Client: The target is a carboxymuconolactone decarboxylase family protein from Rhizobium sp.: MTRRFDILKDCRDSLAAIAALDRFIDFSGLNDGLVALVSLRISELDGSLPSIAHYTERALEMGKSAQWVASVATWRKSSIYTPVEQAVLEFTDYIAINRGEVTDYAYDALRHLFIPSDIAKLVLAIGAARMWCQLAHLAKTDPHTNRRSRDTFTPRSPSF

The starting design is an 87-residue minibinder: MDDDDDDDDDFIDELEDGLKKYLKKYEKKYKKGGKFNHSDFYAYFRRAFRKILKRLFKRGILSPDDLPEAEVIYKLIYFEGYGELTS

Predicted structure:
């Protein structure tokens, strides 16, 4: 087995910084379900199979249904998400696709539901999830094989 | 002179070694001819992590202030192990 990036050895000097970001998000007061939603959605968009698996299981541990986690990938076609969850998913998609730019339109849409400090925390949660997806991609053990998440990965346990 | 290396080496190295031992045990049991189940692996590896943390707390190697870094170490090794099991 060839390991191009030894994730723990090569991240050892960064552990405190990574931990500080994750800790801030966990203790920020932001709704844990919304953090889970953002993390899973970003993992789907970035195509990170280990991240999808991890955040799927985290959401199930929090009491989210199998349908809730399975529907995130196609949330626009689902009727199970609350108005707040839909707004967060829309914002997440906007940020993830629109070069990370936060327009007045995207910001104003959230201001109906969130105070500015909560919106900042949502942006940080999006960024943290992307960082974890990048670390997961870098840590792959087979750099010559890269399966696409949309066509090749569906969480088996939620396969109802 | 003996101060600075103990804390970093004790908990980080101990946690890494323990998690990788549990990972190899899981690989031997389930990788041969079997279907990978991500929910089973997640539950197994979270349980392994909690066992190691409990032991390190009792030995005085880990403090509550170390938990954020311990969670990051767990997650890094989980991601690496997931790649090993699914490749």
């Amino acid at each position: 087995m060839t390991r191009r990036f030894d994730i723990l050895k090569d991240c050892r000097d960064s552990l405190a910084a990574i931990a500080a970001l994750d800790r801030f998000i966990d203790f920020s007061g932001l709704n844990d379900g919304l953090v889970a939603l953002v993390s899973l959605r970003i993992s789907e968009l970035d195509g990170s199979l280990p991240s999808i698996a991890h955040y799927t299981e985290r959401a199930l541990e929090m009491g989210k249904s199998a349908q809730w986690v399975a529907s995130v990938a196609t949330w626009r076609k689902s009727s199970i998400y609350t108005p707040v969850e839909q707004a967060v998913l829309e914002f997440t998609d906007y940020i993830a696709i629109n070069r990370g730019e936060v327009t007045d339109y995207a910001y104003d849409a959230l201001r109906h539901l969130f105070i500015p400090s909560d919106i900042a925390k949502l942006v940080l949660a999006i960024g943290a999830a992307r960082m974890w997806c990048q670390l997961a991609h870098l840590a792959k053990t087979d750099p010559h094989t890269n399966r696409r998440s949309r066509d090749t990965f569906t969480p088996r346990s939620p396969s109802f | 002179m003996d101060d600075d290396d103990d804390d970093d080496d004790d908990f980080i190295d101990e946690l890494e070694d323990g998690l990788k031992k549990y990972l190899k045990k899981y690989e031997k049991k389930y990788k041969k001819g079997g279907k990978f189940n991500h929910s089973d692996f997640y539950a197994y590896f979270r349980r392994a992590f909690r066992k190691i943390l409990k032991r390190l707390f009792k030995r005085g190697i880990l403090s509550p202030d170390d938990l954020p870094e311990a969670e990051v170490i767990y997650k890094l090794i989980y991601f690496e192990g997931y790649g090993e099991l699914t490749s």

How does it sit?

Consultant: The binder's third helix lays V72, I73, L76 and F79 on a largely hydrophobic target surface that includes I7, L8, L15 and W132. Its first helix forms salt bridges with target R12, and its second hydrogen-bonds to target E57 and E61. Every structure and effect on binding here comes from computation, not experiment.

Client: The first round makes F79I and E80Q in the third helix. F79 rests on target P50, S51, H54, W132 and A136. E80 pairs with target R3 but lies near the like-charged D6. What is the verdict?

Consultant: Predicted to be beneficial, so this becomes the parent for further mutations. I79 keeps target P50, W132 and A136 and adds I7 and L135, while Q80 hydrogen-bonds to the target backbone at F5 and I7. The branched side chain may fit well, and the amide may relieve repulsion from D6, but their shares cannot be separated.

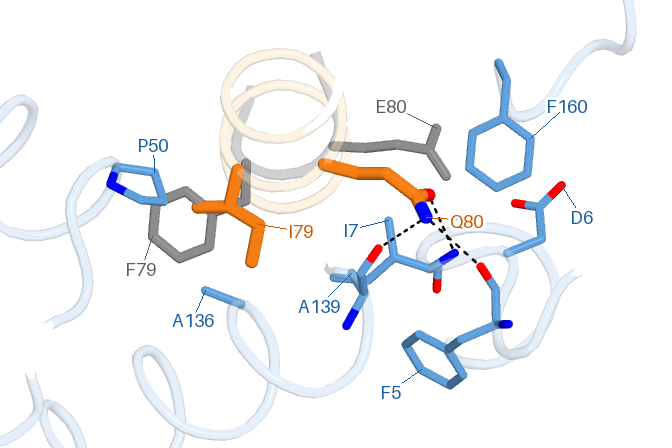
F79I and E80Q near target I7, P50 and A136, with old side chains gray, new ones orange and target residues blue. Here and below, any dashes link polar atoms that lie close in one sampled model; the text counts only contacts that most of the models share.

Client: Next are D10N and E69D. In the parent, D10 pairs with target R12, while E69 lies against target L15 and A16 and bonds to the A16 backbone. Does this hurt or help?

Consultant: It hurts predicted binding. N10 has no stable partner, and D69 trades the old contacts for a salt bridge with target R23. The shorter side chain probably covers L15 and A16 less well, though either mutation could contribute.

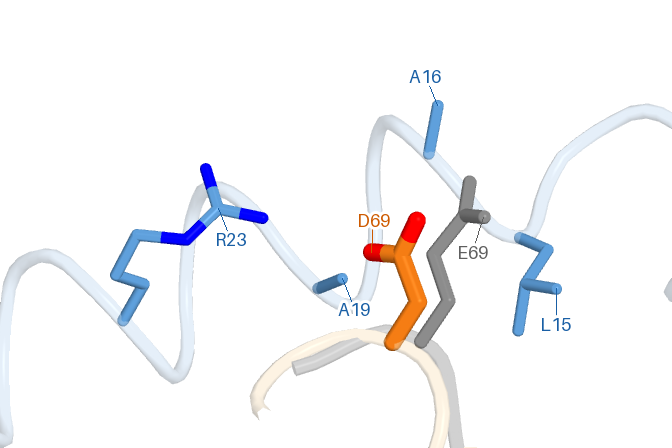
E69D with target L15, A16, A19 and R23.

Client: Would K20F with E69S disrupt binding? K20, in the first helix, only grazes target D6, and E69 again lies on target L15 and A16.

Consultant: Yes, modelled binding is disrupted. The binder shifts, F20 just brushes target L8, and S69 hardly reaches target A19. This again suggests that position 69 needs length.

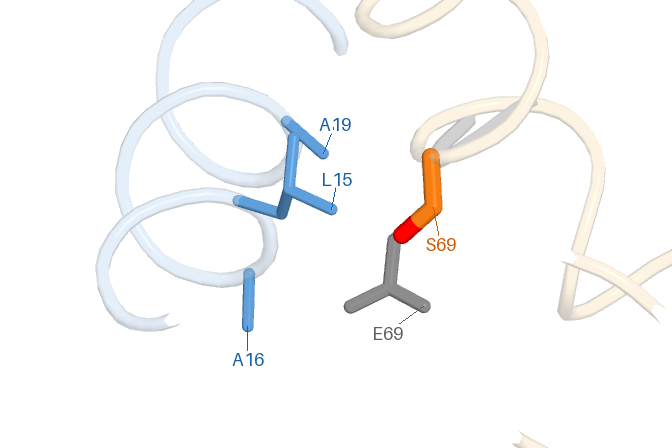
E69S with target L15, A16 and A19.

Client: D10E alters that partner of target R12, and Y82H replaces a third-helix ring lying on target L49, P50 and A53. Your verdict?

Consultant: Neutral in the prediction, so the parent stays. E10 loses the salt bridge, which therefore seems dispensable. H82 touches the same target residues as tyrosine, presumably because it also offers a flat ring.

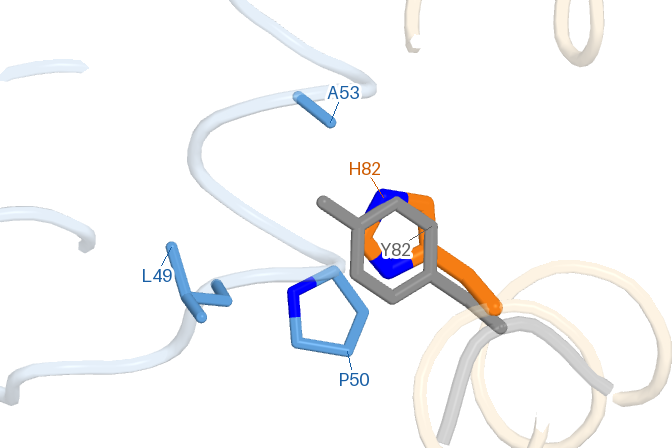
Y82H with target L49, P50 and A53.

Client: L76 nestles among target I7, L8, C11 and W132. Y78 contacts target P50 and H54 and bonds to the P50 backbone. Do L76Q and Y78N help or hurt?

Consultant: They hurt predicted binding severely. The variant has no reliable placement on the target, so its contacts cannot be read. A polar amide would plausibly be costly in the greasy site around position 76, but the ring at 78 disappears too.

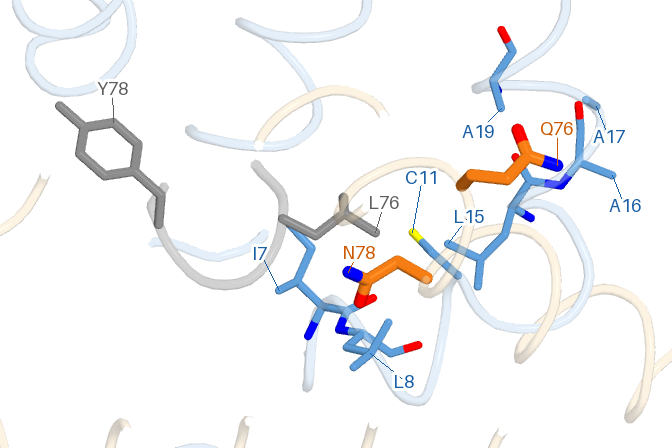
L76Q and Y78N, overlaid on the parent's pose, with target I7, L8, C11 and L15.

Client: Would E16L with L76V disrupt binding? E16, in the first helix, leans on target L8, and L76 occupies that same hydrophobic site.

Consultant: Yes, computed binding falls sharply. L16 still meets target L8, but V76 no longer reaches C11. The pose moves, and binder I12 and D13 lose their hold on target R12. Position 76 may need leucine's reach as well as its hydrophobicity, although the mutation is not isolated.

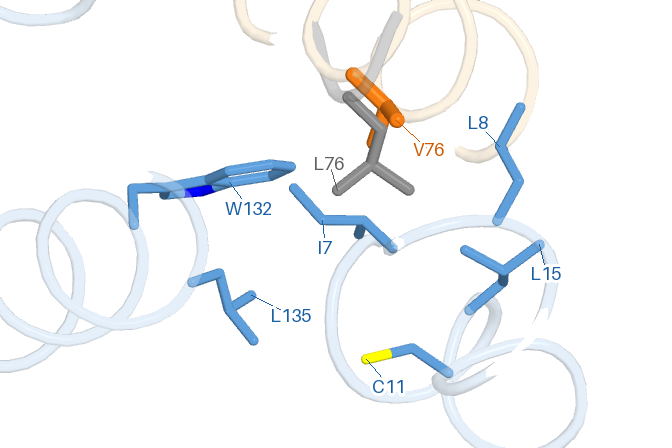
L76V with target I7, L8, C11 and W132.

Client: What is the verdict on E69R with Y78F? E69 covers target L15 and A16, and Y78 sits against target P50 and H54, each with a bond to the backbone.

Consultant: Predicted to be neutral. Both backbone bonds go, yet R69 still covers target L15 and A16, and F78 stays on H54. Since even reversed charge is tolerated, position 69 probably contributes through its long carbon stem.

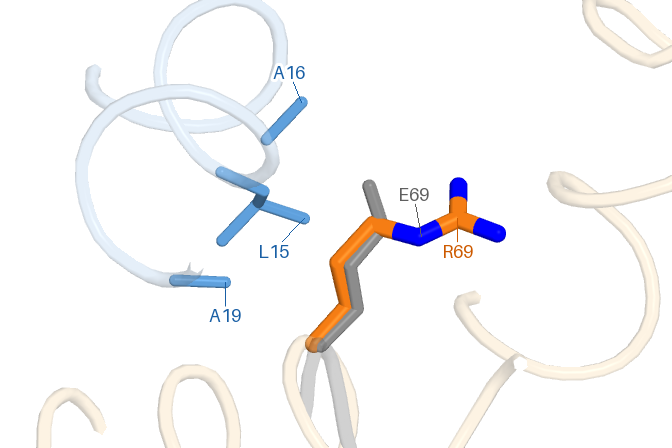
E69R with target L15, A16 and A19.

Client: V72 touches target L15, I18, A19 and W132, and its neighbor I73 touches target L8 and L15. Say whether V72L with I73F hurts or helps.

Consultant: It hurts badly, by the prediction. F73 keeps its partners, but L72 loses target L15, as do binder I12 and E69. The added bulk may prop the helix away from a snug surface, though either residue could be responsible.

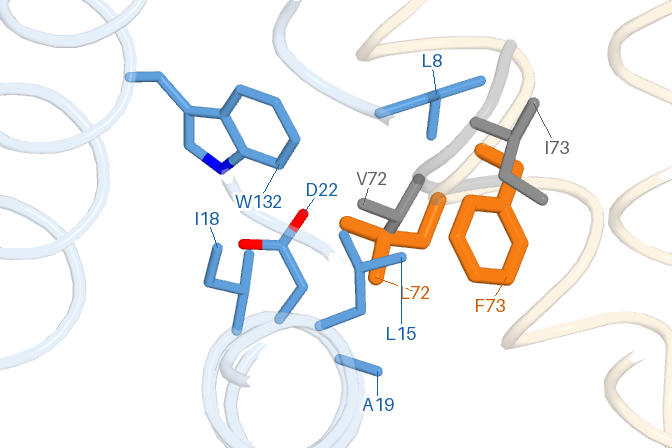
V72L and I73F with target L8, L15, I18, A19 and W132.

Client: Would Y78F with I79Q disrupt binding? Y78 lies on target P50 and H54, and I79 among target I7, P50, W132, L135 and A136.

Consultant: Yes, binding is expected to weaken. F78 retains target H54, while Q79 gains a hydrogen bond to S51 but gives up I7 and L135. Y78F was tolerated earlier, so the likelier cause is a polar group entering the hydrophobic site at 79.

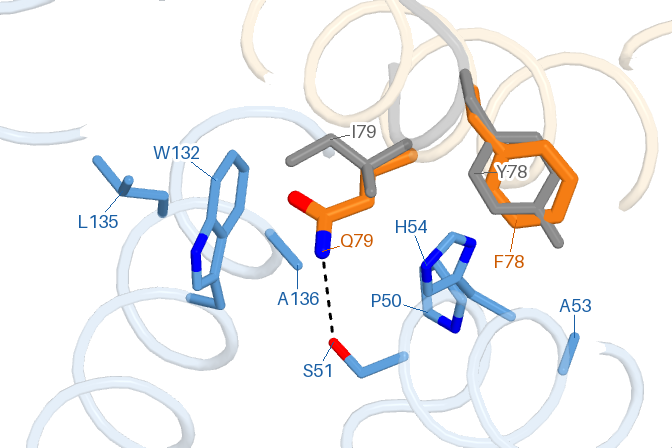
I79Q and Y78F with target P50, S51, H54 and W132.

Client: K20R changes the lysine that skims target D6, and I79F restores the original ring where isoleucine meets target I7, P50 and W132. Verdict?

Consultant: Neutral, as modelled, and the parent is kept. R20 pairs with target D6 but also nears the positive R3, effects that may cancel. F79 regains its starting contacts. Either hydrophobic residue seems acceptable there, so the first round's gain cannot simply be assigned to isoleucine.

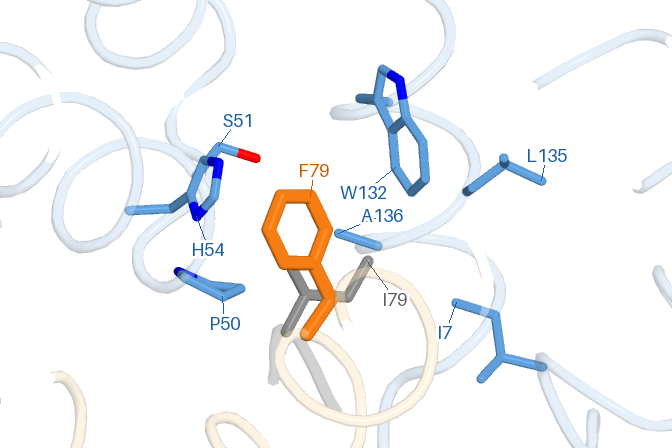
I79F with target I7, P50, H54 and W132.

Client: D13 forms a salt bridge with target R12, and Y82 spans target L49, P50 and A53. Do D13N and Y82S hurt or help?

Consultant: They hurt predicted binding. N13 still hydrogen-bonds to target R12, but S82 touches only P50, and the second helix loses its bonds from S39 to target E57 and from Y42 to target E61. Removing the ring may unsettle that whole side.

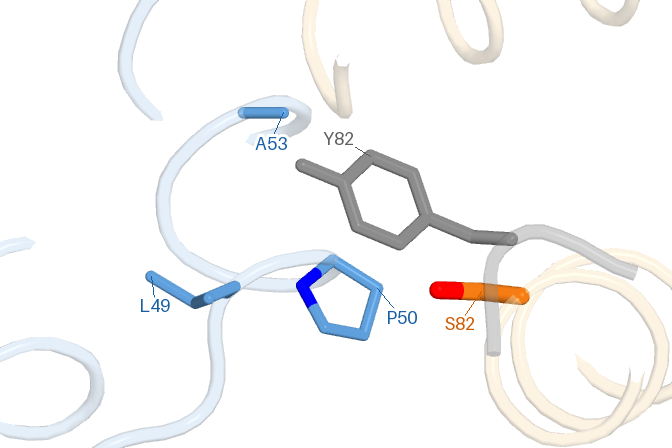
Y82S with target L49, P50 and A53.

Client: R46, in the second helix, sits near the like-charged target R58. G83, in the third, has no lasting contact. Would R46K with G83H disrupt binding?

Consultant: No, predicted binding is enhanced, and this is the new parent, still carrying F79I and E80Q. K46 forms a salt bridge with target E61. H83 settles against target P50, A139 and K140 and bonds to the A136 backbone. Better charge pairing and a filled gap could both contribute.

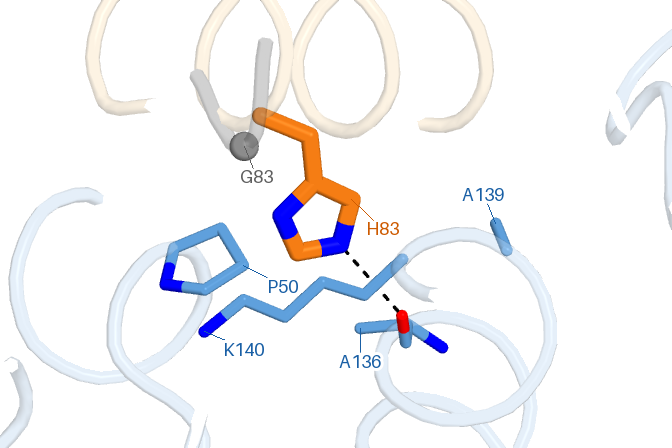
G83H with target P50, A136, A139 and K140.

Client: In this parent's first helix, I12 rests on target R12 and E16 on target L8. What is the verdict on I12V with E16T?

Consultant: Computed to be neutral. V12 touches target R12 and L15, and T16 keeps L8. Smaller side chains apparently suffice along this edge.

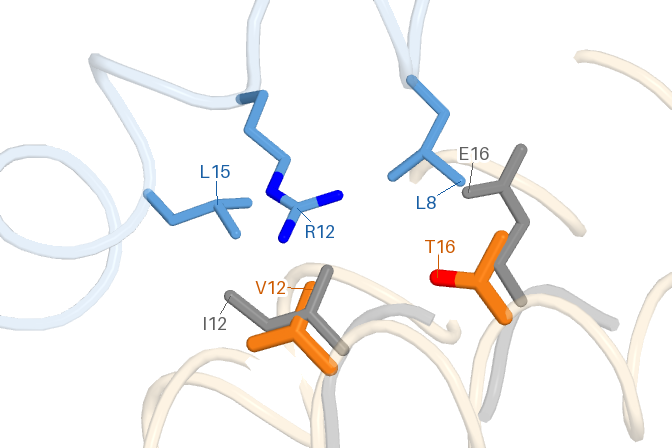
I12V and E16T with target L8, R12 and L15.

Client: Does E16A with Y82H help or hurt? E16 contacts target L8, and Y82 covers target L49, P50 and A53.

Consultant: Neither, according to the prediction. A16 on the binder scarcely reaches target L8, while H82 holds L49 and P50. Position 16 seems to contribute little, and a ring again appears sufficient at 82.

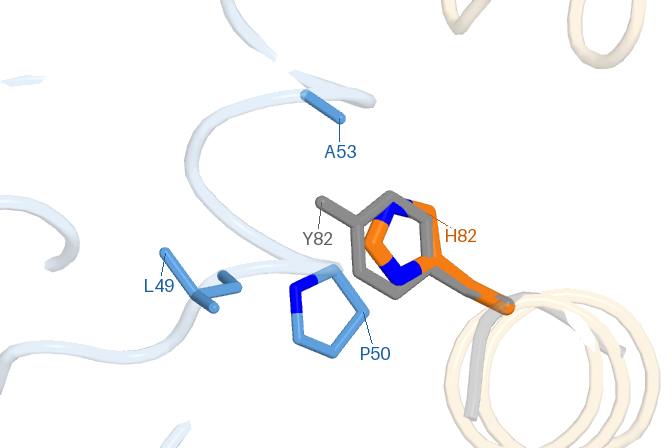
Y82H with target L49, P50 and A53.

Client: Would D13A with Y78F disrupt binding? D13 pairs with target R12, and Y78 now both rests on target H54 and bonds to its backbone.

Consultant: No, modelled binding looks undisturbed. A13 has no steady partner, and F78 keeps the packing without the bond. Both polar interactions seem optional, which points to Y82S as the likelier cause of the loss with D13N.

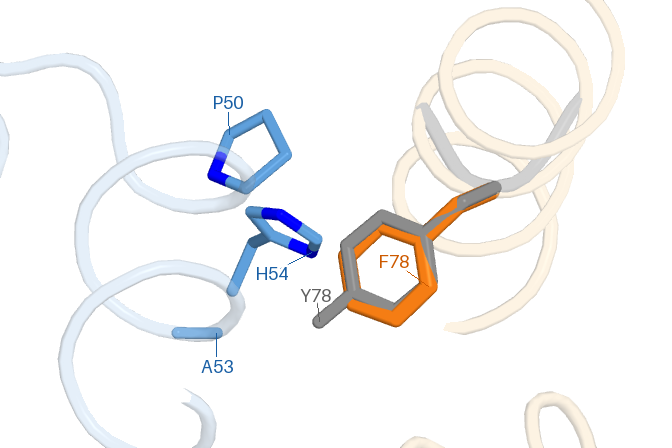
Y78F with target P50, A53 and H54.

Client: Y42 lies along target H54, E57 and E61, hydrogen-bonding to E61. E84, in the third helix, pairs with target R3. Your verdict on Y42F with E84D?

Consultant: Predicted to be neutral. F42 lies against target E57, R58 and E61, and D84 preserves the salt bridge. The hydroxyl at 42 may matter little while binder K46 also engages E61.

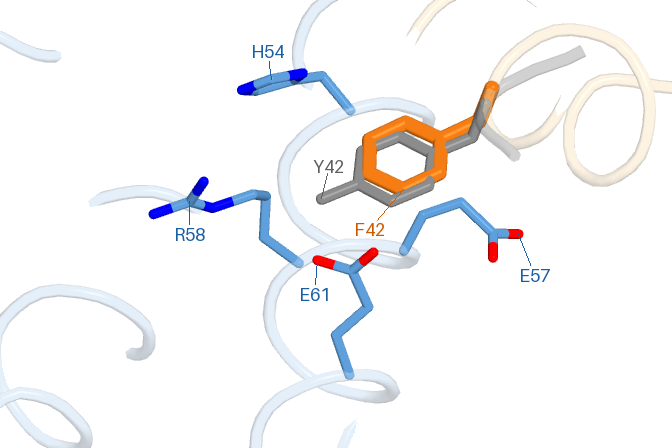
Y42F with target H54, E57, R58 and E61.

Client: Say whether Y82N with T86L hurts or helps. Y82 sits over target L49, P50 and A53, while T86, near the binder's end, has no regular partner.

Consultant: It hurts predicted binding greatly. L86 finds no partner either, N82 keeps only target P50, and binder H38 lets go of target E57. With serine also faring poorly and histidine tolerated, the missing ring is the probable cause. The contacts do not explain why this loss is larger.

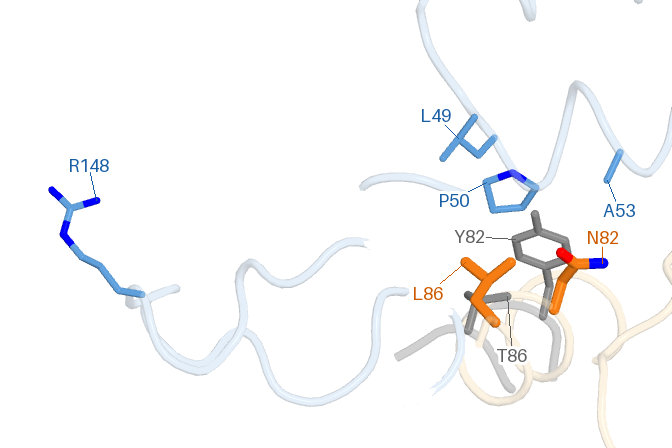
Y82N and T86L with target L49, P50, A53 and R148.

Client: In this parent, Q80 leans on target R3 and E84 forms a salt bridge with it. Would Q80Y with E84Y disrupt binding?

Consultant: No, computed binding is about unchanged. Y80 contacts target L8, which binder I73 and L76 lose, and Y84 only brushes R3. New packing may offset the lost contacts, and the salt bridge seems inessential.

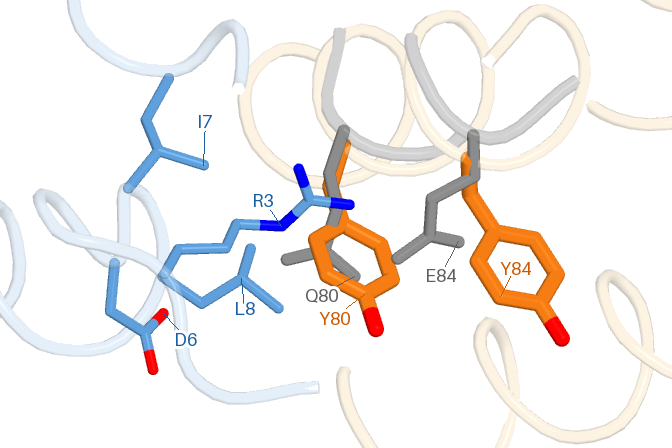
Q80Y and E84Y with target R3, D6, I7 and L8.

Client: Which design comes out best overall?

Consultant: The parent carrying R46K, F79I, E80Q and G83H, which has a confidently modelled interface and better predicted binding than the start: MDDDDDDDDDFIDELEDGLKKYLKKYEKKYKKGGKFNHSDFYAYFKRAFRKILKRLFKRGILSPDDLPEAEVIYKLIYIQGYHELTS

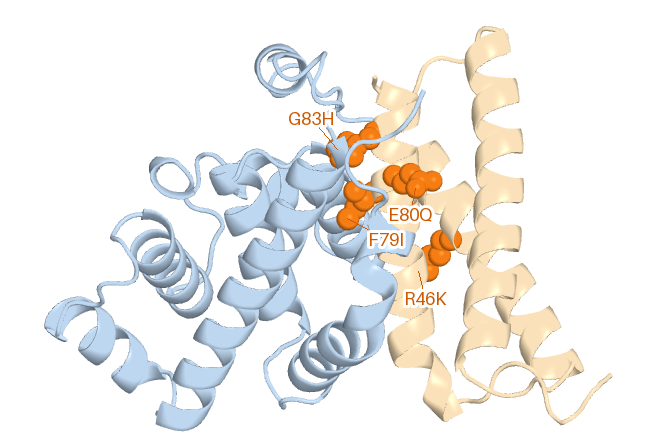
The final complex, with the target pale blue, the binder pale orange and side chains that differ from the start as orange spheres.

Client: What does this target want from a binder?

Consultant: The predictions favor a closely fitted hydrophobic face on the third helix: V72, I73 and L76 against target L8, L15 and W132, and isoleucine or phenylalanine at 79. They also favor a long side chain at 69, of either charge, and a ring at 82 over target L49 and P50. K46 facing target E61 and H83 beside target A139 are favored as a pair. Binder positions 10, 12, 13, 16, 80 and 84 tolerate change, as does removing the hydroxyl at 42 or 78.

With the caution that mutations always came in pairs, the predictions argue against enlarging 72 and 73 together, shortening 69 or 76, putting polar amides at 76 or 79, and replacing the ring at 82 with a small polar side chain.